Fitting an antibody to the Rho GTPase-activating protein gacHH

This site on gacHH, from Dictyostelium discoideum, mixes nonpolar helical surface with charged and amide side chains. A binder has to cover the greasy parts while compensating the polar groups for the water it displaces.

The target sequence: SNKESLPFRRDVIEKVINHLRENSLDTEGIFRLSGNMESVRGIVKSFAHGEPNLSFEVHNISNALKHYLRSLDPPLIPYEFFLMLLDARKNEDAETIRNIFWKIPSDNRVVLTLLVDLMVKISENSNVNKMNSKNLSIVFGPTILKPRTPTLDRMALMTETQLQCGIIQTFIEDFHYIF

The starting antibody Fv: VH: EVQLVESGGDLVQPGGSLRLSCAASGFTFSTYWMNWVRQAPGKGLEWVSFISDDSSVIYYADSVKGRFTISRDNAKKSLYLQMTSLRAEDTAVYYCARDEWEYFDLWGQGTLVTVSS VL: EIVMTQSPATLSVSPGERATLSCRASQSVRSDLAWYQQKPGQAPRRLIYGASTRATGIPARFSGSGSGTEFTLTISSLQSEDFAIYYCQQYYDWPPTFGGGTKVEIK

Structure prediction before any mutation:
């Protein structure tokens, strides 16, 4: 895959999330099903330029958001929080996860809150859209939370990925406590 | 026409290694999440491992973690399970299962792994 | 992990009669429950998902109900092809777990 670093644009992400909130809650497989690759690429470019083009089928928009977030450097959850969150998740410590969340810079917290709130709304309608908290955590775990230095150890990578997904699942399931 | 076909099951000694394969046909393999599920002779079903469509997310049952490695090759429409440090309790029919929405809508016929001295 | 307990282990039923199979979860799985049918020498076949939604092609005599921790599979009029082992499976949380199975056999 092609690796490109993109700038964090809070206003763009807010517009995209609000669009998806209005248009995706009934959409089967949202964030999991593929979009048209050429459309997705173009939409990601529009996000990076600060002028989001949302005149596309909803799967193209959700895929574009996912790819945009994956391309951020630093990621949505800044690197310094990675190990602390993983350790808190390993210990099943939702209180510590909450405390760490509130230390994240305010612009990142706002975006993360909007994103997780969208995931909560999607998961509450999972009988229709098929995307429960577990499905969403698989999609977003490695997307918004990543280490500064990736491990070369296959066992460690597997464990880290599972904890990344677990953190997202905790965010969704304990939203009102953490956020 | 839509099917999964497992292969590679064999008789091996404890501590041995074995690689299972699953060939998919009749559907767009690269867009589906995939699982391995096993069933010991005369026993129930036990989930073994999960891999997402792009291999970015992988899970293992605690009983196989560190010994088994799931992988996929989307160009070849194939799913794999590399097993090492095999134990008697790993003896089972191993099924390849397609993950629709975290339940398994398509299963292969299975391949038998026997771990015995 | 979430333990799924099925009862009875074996259910002896005459053709044409009603079979009722139970599945209990050790904690709430909401409605994230599937039922599978497995005949001897065959792979499992999905019958029900979402606790109560029949998969495409599954006869209307199969119905699922329940939520939270208590679930039931009902076969309203057993046919000769329905004698099999039935498994429930939760997909609410990792790892996905199956019940021990209920064998439905001819009386």
């Amino acid at each position: 895959s092609n690796k490109e670093s993109l700038p964090f644009r809070r206003d763009v992400i807010e517009k995209v999330i609000n669009h998806l909130r209005e248009n995706s809650l009934d959409t089967e497989g949202i964030f999991r099903l593929s979009g048209n690759m050429e459309s997705v690429r173009g939409i990601v470019k529009s996000f990076a330029h600060g002028e989001p083009n949302l005149s596309f089928e909803v799967h193209n928009i959700s895929n574009a958001l996912k790819h945009y977030l994956r391309s951020l450097d630093p990621p949505l959850i800044p690197y310094e929080f990675f190990l602390m969150l993983l350790d808190a998740r390993k210990n099943e410590d939702a209180e510590t996860i909450r405390n760490i969340f509130w230390k994240i810079p305010s612009d990142n917290r706002v975006v993360l809150t909007l994103l997780v709130d969208l995931m909560v709304k999607i998961s509450e309608n999972s009988n229709v859209n098929k995307m429960n908290s577990k499905n969403l955590s698989i999609v977003f775990g490695p997307t918004i939370l990543k280490p500064r230095t990736p491990t070369l150890d296959r066992m460690a990578l597997m464990t880290e990925t599972q904890l990344q997904c677990g953190i997202i699942q905790t965010f969704i399931e304990d939203f009102h406590y953490i956020f | 026409e839509v099917q999964l076909v497992e292969s590679g099951g064999d008789l091996v000694q404890p501590g041995g290694s074995l690689r299972l394969s699953c060939a998919a046909s009749g559907f767009t393999f690269s867009t589906y999440w995939m699982n391995w599920v096993r069933q010991a002779p005369g026993k129930g079903l036990e989930w073994v491992s999960f891999i997402s469509d792009d291999s970015s997310v992988i899970y293992y049952a605690d009983s196989v973690k560190g010994r088994f490695t799931i992988s996929r090759d989307n160009a070849k429409k194939s799913l794999y399970l590399q097993m090492t440090s095999l134990r008697a309790e790993d003896t089972a029919v191993y099924y390849c299962a397609r993950d629709e929405w975290e339940y398994f809508d398509l299963w292969g016929q299975g391949t038998l792994v026997t771990v015995s001295s | 992990e979430i333990v799924m307990t099925q009862s009875p282990a074996t259910l002896s039923v005459s053709p044409g009669e009603r079979a009722t199979l139970s599945c209990r979860a050790s904690q709430s799985v909401r409605s994230d429950l599937a039922w599978y049918q497995q005949k001897p020498g065959q792979a499992p076949r999905r019958l029900i998902y979402g606790a109560s939604t029949r998969a495409t092609g599954i006869p209307a005599r199969f119905s699922g109900s329940g939520s939270g921790t208590e679930f039931t599979l009902t076969i309203s009029s057993l046919q000769s092809e329905d004698f099999a082992i039935y498994y429930c499976q939760q997909y609410y949380d990792w790892p996905p777990t199956f019940g021990g199975g209920t064998k439905v056999e001819i009386k």

Nothing here is measured; structures and outcomes alike are computed. Numbering is sequential along each chain. Binder residues carry the label VH or VL, and unlabelled ones belong to the target. Each round mutates the template, meaning the best design so far.

Suppose the binder has serine in place of VH Asp54 and glycine in place of VH Ser55. What happens to binding? Little change is predicted, and the template stays. In CDR-H2, the aspartate only grazes Arg70 and its neighbour makes no lasting contact. Neither replacement engages the target, so there seems little to lose or gain.

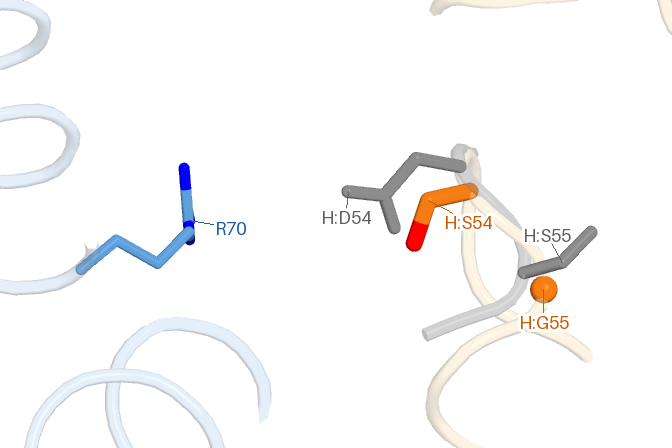
Serine in place of VH Asp54 and glycine in place of VH Ser55 are shown with Arg70, with old side chains gray, new ones orange and target residues blue. Throughout, dashed lines are the polar contacts of just the one model drawn; the text goes by what most predictions agree on, which may be fewer bonds.

Does binding improve with lysine in place of VH Arg98, tyrosine in place of VL Gly50 and tryptophan in place of VL Tyr91? No, the prediction is roughly neutral, and none is kept. The new tyrosine reaches Asn127 and hydrogen-bonds to its backbone, the tryptophan rests on Lys134, and VH position 98 stays out of contact. Meanwhile Arg32 trades its bonds to VH Asp99 for bonds to VH Thr31 and VH Asp53. Gains and losses may cancel.

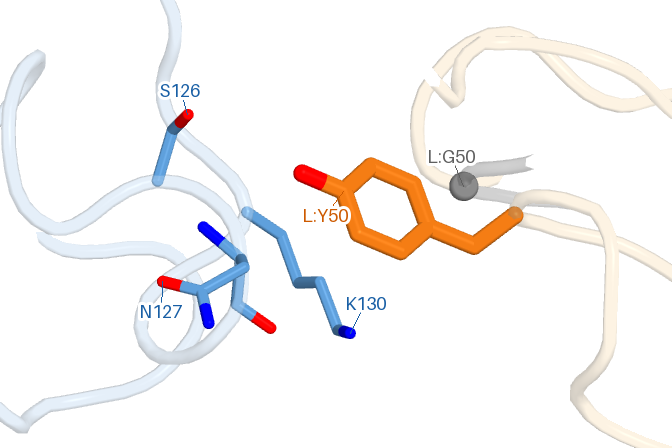
Tyrosine in place of VL Gly50 is shown with Ser126, Asn127 and Lys130.

Would lysine in place of VL Arg30 and tryptophan in place of VL Tyr91 strengthen the grip? No, modelled binding stays about level, and the template stands. VL position 30 has no stable contact either way. In CDR-L3, tryptophan leans on Lys134, which tyrosine only brushes, but VH Glu100 and VH Glu102 lose backbone-mediated hydrogen bonds, perhaps offsetting the packing.

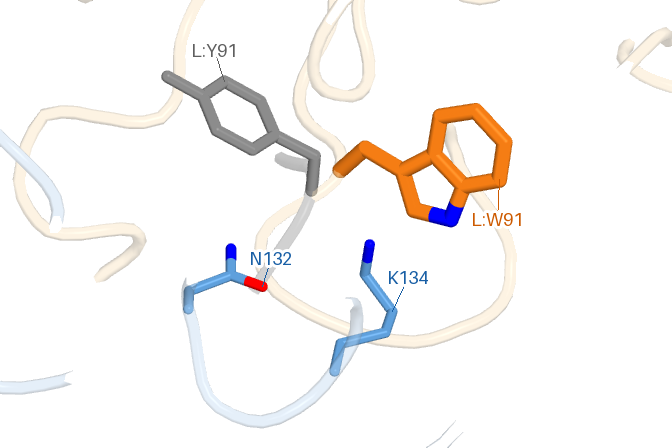
Tryptophan in place of VL Tyr91 is shown with Asn132 and Lys134.

Is a variant with tryptophan in place of VH Phe50 and lysine in place of VL Arg30 stronger or weaker than the template? Weaker, by prediction, so it is dropped. Either CDR-H2 ring lies against Ile138, and the lysine again contacts nothing steadily. However, VH Trp33 leaves Val139, VH Trp101 leaves Met131, and the salt bridge from VH Asp99 to Arg32 breaks. The bulkier ring may displace its neighbours, though it is not tested alone.

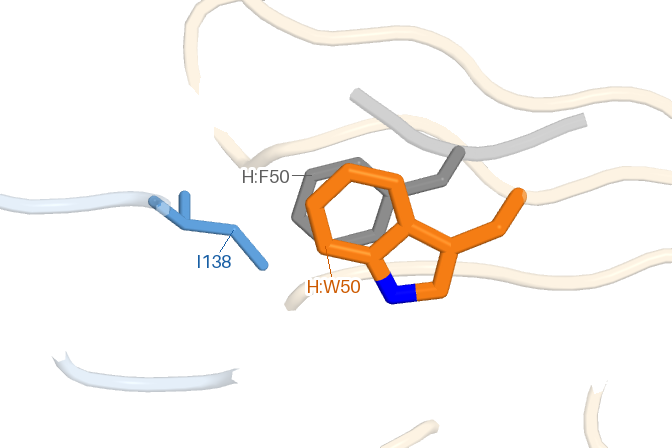
Tryptophan in place of VH Phe50 is shown with Ile138.

Suppose we introduce phenylalanine in place of VH Asp54, glycine in place of VH Ser55 and aspartate in place of VL Gly50. What follows? Binding is expected to weaken, and the template is unchanged. The phenylalanine finds no partner, while the new aspartate pairs with Lys130. VH Glu102 gains a salt bridge to Lys134 but releases the Asn135 backbone. Salt bridges need not repay the cost of dehydrating their charges, although no single mutation can be blamed here.

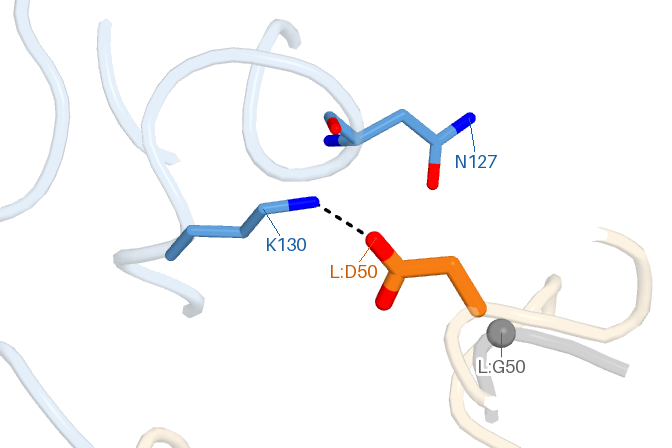
Aspartate in place of VL Gly50 is shown with Asn127 and Lys130.

Does binding improve with aspartate in place of VH Glu102, tyrosine in place of VL Gly50 and tryptophan in place of VL Tyr91? Yes, it is predicted to, and this variant becomes the template. The shorter CDR-H3 acid keeps hydrogen bonds to Asn132 and Asn135 and forms a salt bridge with Lys134. The tyrosine lies against Lys130 and the tryptophan against Lys134, a natural pairing of flat rings with lysine's hydrocarbon stem. Both rings appear earlier in a neutral combination, which suggests that the aspartate matters.

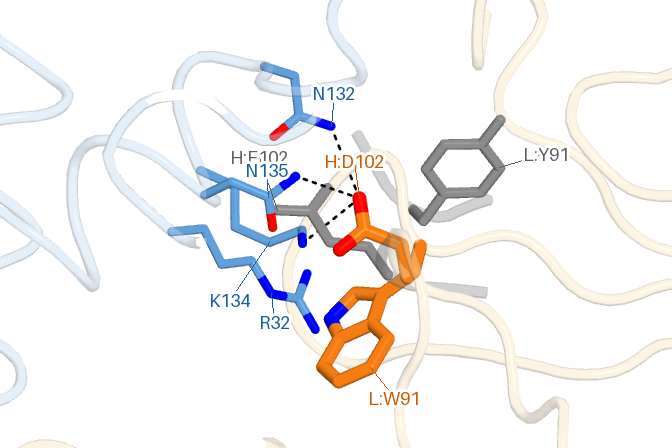
Aspartate in place of VH Glu102 and tryptophan in place of VL Tyr91 are shown with Arg32, Asn132, Lys134 and Asn135.

Would asparagine in place of VH Thr31 tighten the grip? No, computed binding stays roughly where it is, and the mutation is not kept. This CDR-H1 amide hydrogen-bonds to Ser34, which threonine hardly reaches, and VH Asp54 pairs with Arg70. But VL Asp32 loses its hydrogen bond to Asn132, so polar contacts seem to be exchanged without net benefit.

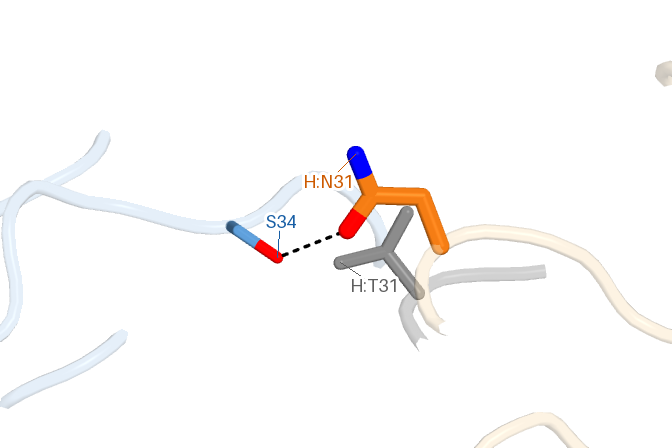
Asparagine in place of VH Thr31 is shown with Ser34.

Is the variant with glutamate in place of VH Trp101 a stronger or weaker binder? It is predicted to be weaker, so tryptophan stays. The CDR-H3 indole spreads across Glu28, Gly29, Arg32, Leu33 and Lys130. Glutamate touches only Glu28 and Lys130, and brings its negative charge close to that of Glu28. Lost packing and repulsion probably both contribute.

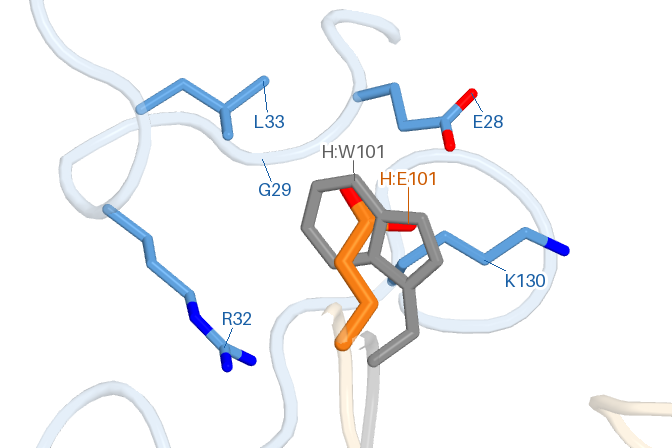
Glutamate in place of VH Trp101 is shown with Glu28, Gly29, Arg32, Leu33 and Lys130.

Suppose CDR-H3 carries lysine in place of VH Glu100 and alanine in place of VH Tyr103. What happens to binding? It is expected to improve, and both mutations join the template. Lysine, like glutamate, merely skims Arg32, and neither tyrosine nor alanine holds on to the target. VL Trp91 gains a backbone hydrogen bond to Lys134. The loop may settle differently, but the mutated residues' own contacts do not explain the gain.

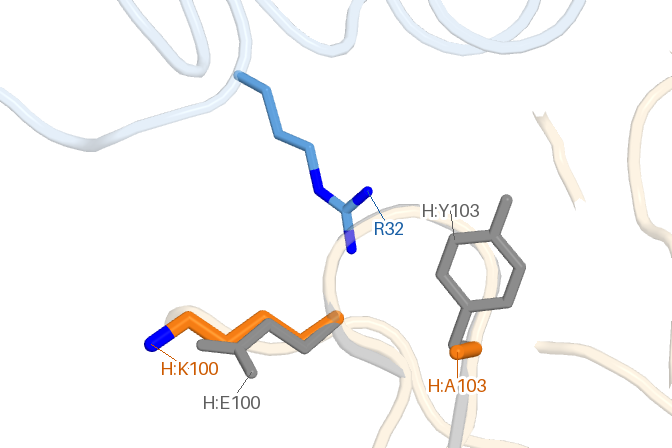
Lysine in place of VH Glu100 and alanine in place of VH Tyr103 are shown with Arg32.

Does isoleucine in place of VH Leu106, with aspartate in place of VL Tyr50, improve binding? No, predicted binding worsens, and both are discarded. VH position 106 stays off the interface. In this template's model, the CDR-L2 tyrosine covers Ser126, Asn127 and Lys130 and hydrogen-bonds to Ser126. Aspartate offers only a salt bridge to Lys130. This acid again accompanies a setback, suggesting that the charge pair is a poor substitute for the ring.

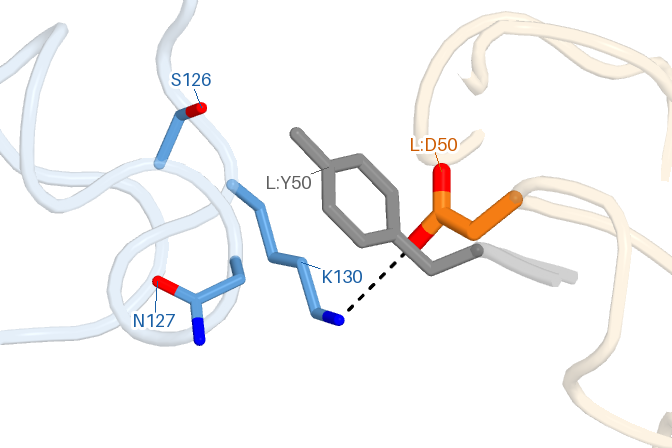
Aspartate in place of VL Tyr50 is shown with Ser126, Asn127 and Lys130.

Would glutamate in place of VH Asp102 strengthen the hold? No, the modelled hold weakens, and aspartate remains. Both acids bond to Asn132, Asn135 and Lys134, but other contacts shift. VH Ile58 loses its backbone bond to Gln162, VH Tyr60 leaves Met158, and VH Trp101 exchanges Gly29 for Arg32. This lone reversal isolates the value of the shorter side chain. An extra methylene may force the binder to sit differently to reach the same partners.

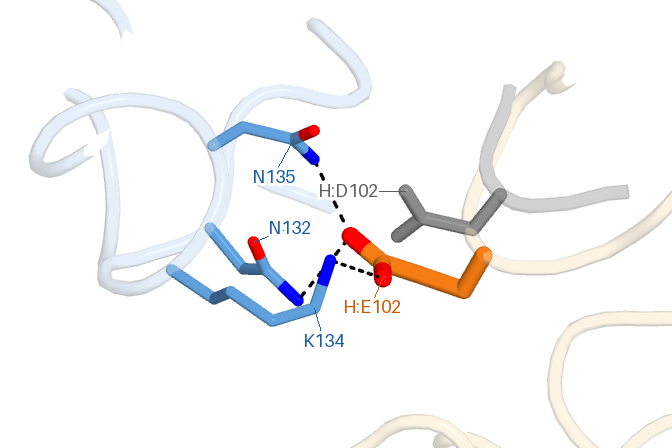
Glutamate in place of VH Asp102 is shown with Asn132, Lys134 and Asn135.

Is the binder stronger or weaker with histidine in place of VH Asn35, aspartate in place of VH Gly66 and isoleucine in place of VH Leu106? Neither: it is computed to be on par with the template, which stays. Framework position 66 grazes Met155 before and after, and the other mutated positions make no lasting contact. VH Asp102 gains a salt bridge to Arg32 but releases Asn132, possibly an even trade.

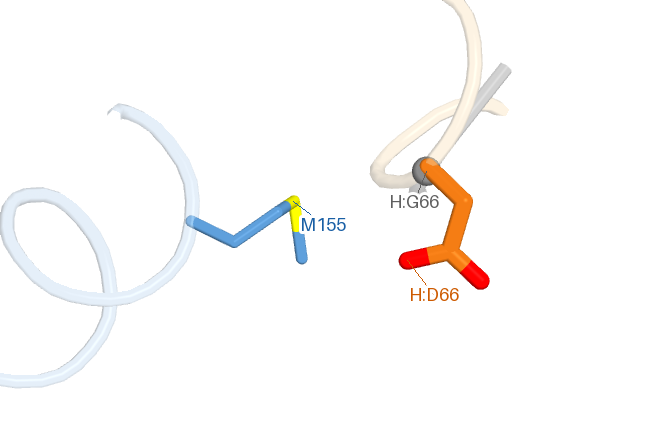
Aspartate in place of VH Gly66 is shown with Met155.

Suppose aspartate in place of VH Gly66 comes with histidine in place of VL Ala34. How does binding respond? A slight improvement is predicted, and both enter the template. The aspartate brushes Met155 just as glycine does, and neither residue at VL position 34 engages the target. The contacts leave this small gain unexplained, and neither mutation can claim it alone.

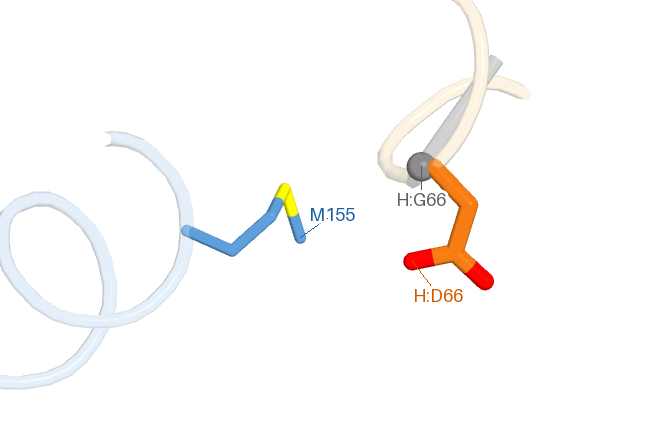
Aspartate in place of VH Gly66 is drawn beside Met155.

Does glutamine in place of VH Trp33 improve binding? No, it is roughly neutral in the prediction, and the template keeps tryptophan. The CDR-H1 ring touches Arg32, Ile138 and Val139, whereas glutamine retains only Arg32. The loss may be tolerable because other binder residues still cover Ile138.

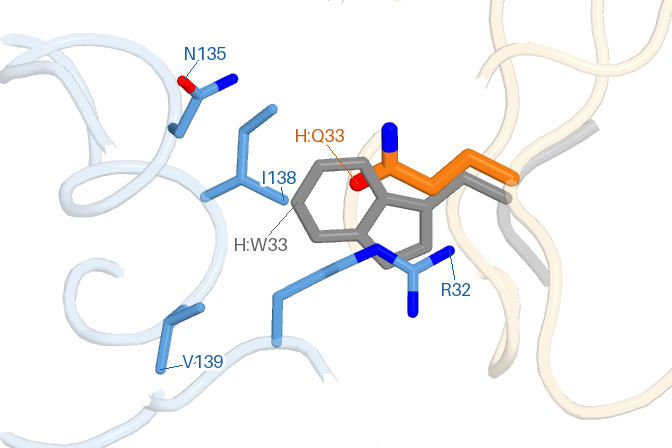
Glutamine in place of VH Trp33 is shown with Arg32, Asn135, Ile138 and Val139.

The best design carries VH Asp66, VH Lys100, VH Asp102, VH Ala103, VL His34, VL Tyr50 and VL Trp91. It is predicted to bind far better than the start, and its interface is modelled with confidence.

Its sequence: VH: EVQLVESGGDLVQPGGSLRLSCAASGFTFSTYWMNWVRQAPGKGLEWVSFISDDSSVIYYADSVKDRFTISRDNAKKSLYLQMTSLRAEDTAVYYCARDKWDAFDLWGQGTLVTVSS VL: EIVMTQSPATLSVSPGERATLSCRASQSVRSDLHWYQQKPGQAPRRLIYYASTRATGIPARFSGSGSGTEFTLTISSLQSEDFAIYYCQQWYDWPPTFGGGTKVEIK

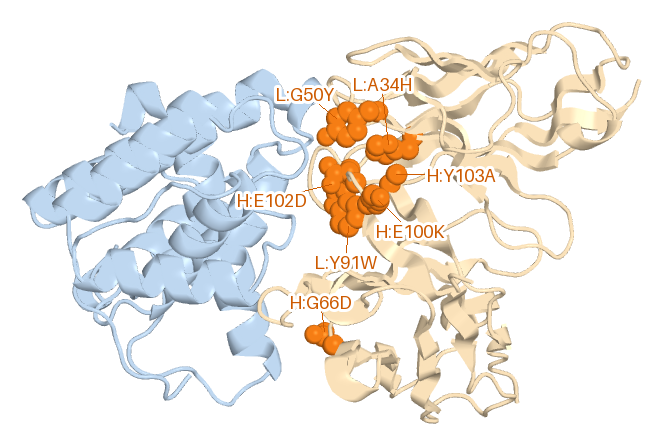
The whole final complex shows the target in pale blue and the binder in pale orange, with side chains that differ from the start as orange spheres.

For this target, the predictions favor a broad aromatic at VH 101, lying over Glu28, Gly29, Leu33 and Lys130, and a short acid at VH 102, meeting Asn132, Lys134 and Asn135. Single mutations support both choices. Rings at VL 50 and VL 91 against the target's lysines are favored only as part of a combination, as are lysine at VH 100 and alanine at VH 103. VH Phe50, VH Val57 and VL Trp94 supply nonpolar cover for Ile138, while VH 33 accepts either tryptophan or glutamine.

The predictions argue against an acid at VH 101 beside Glu28 and against a longer acid at VH 102. Less conclusively, they also disfavor aspartate at VL 50 and tryptophan at VH 50. An added hydrogen bond or salt bridge is no assurance of better predicted binding, so each needs weighing against the contacts lost elsewhere.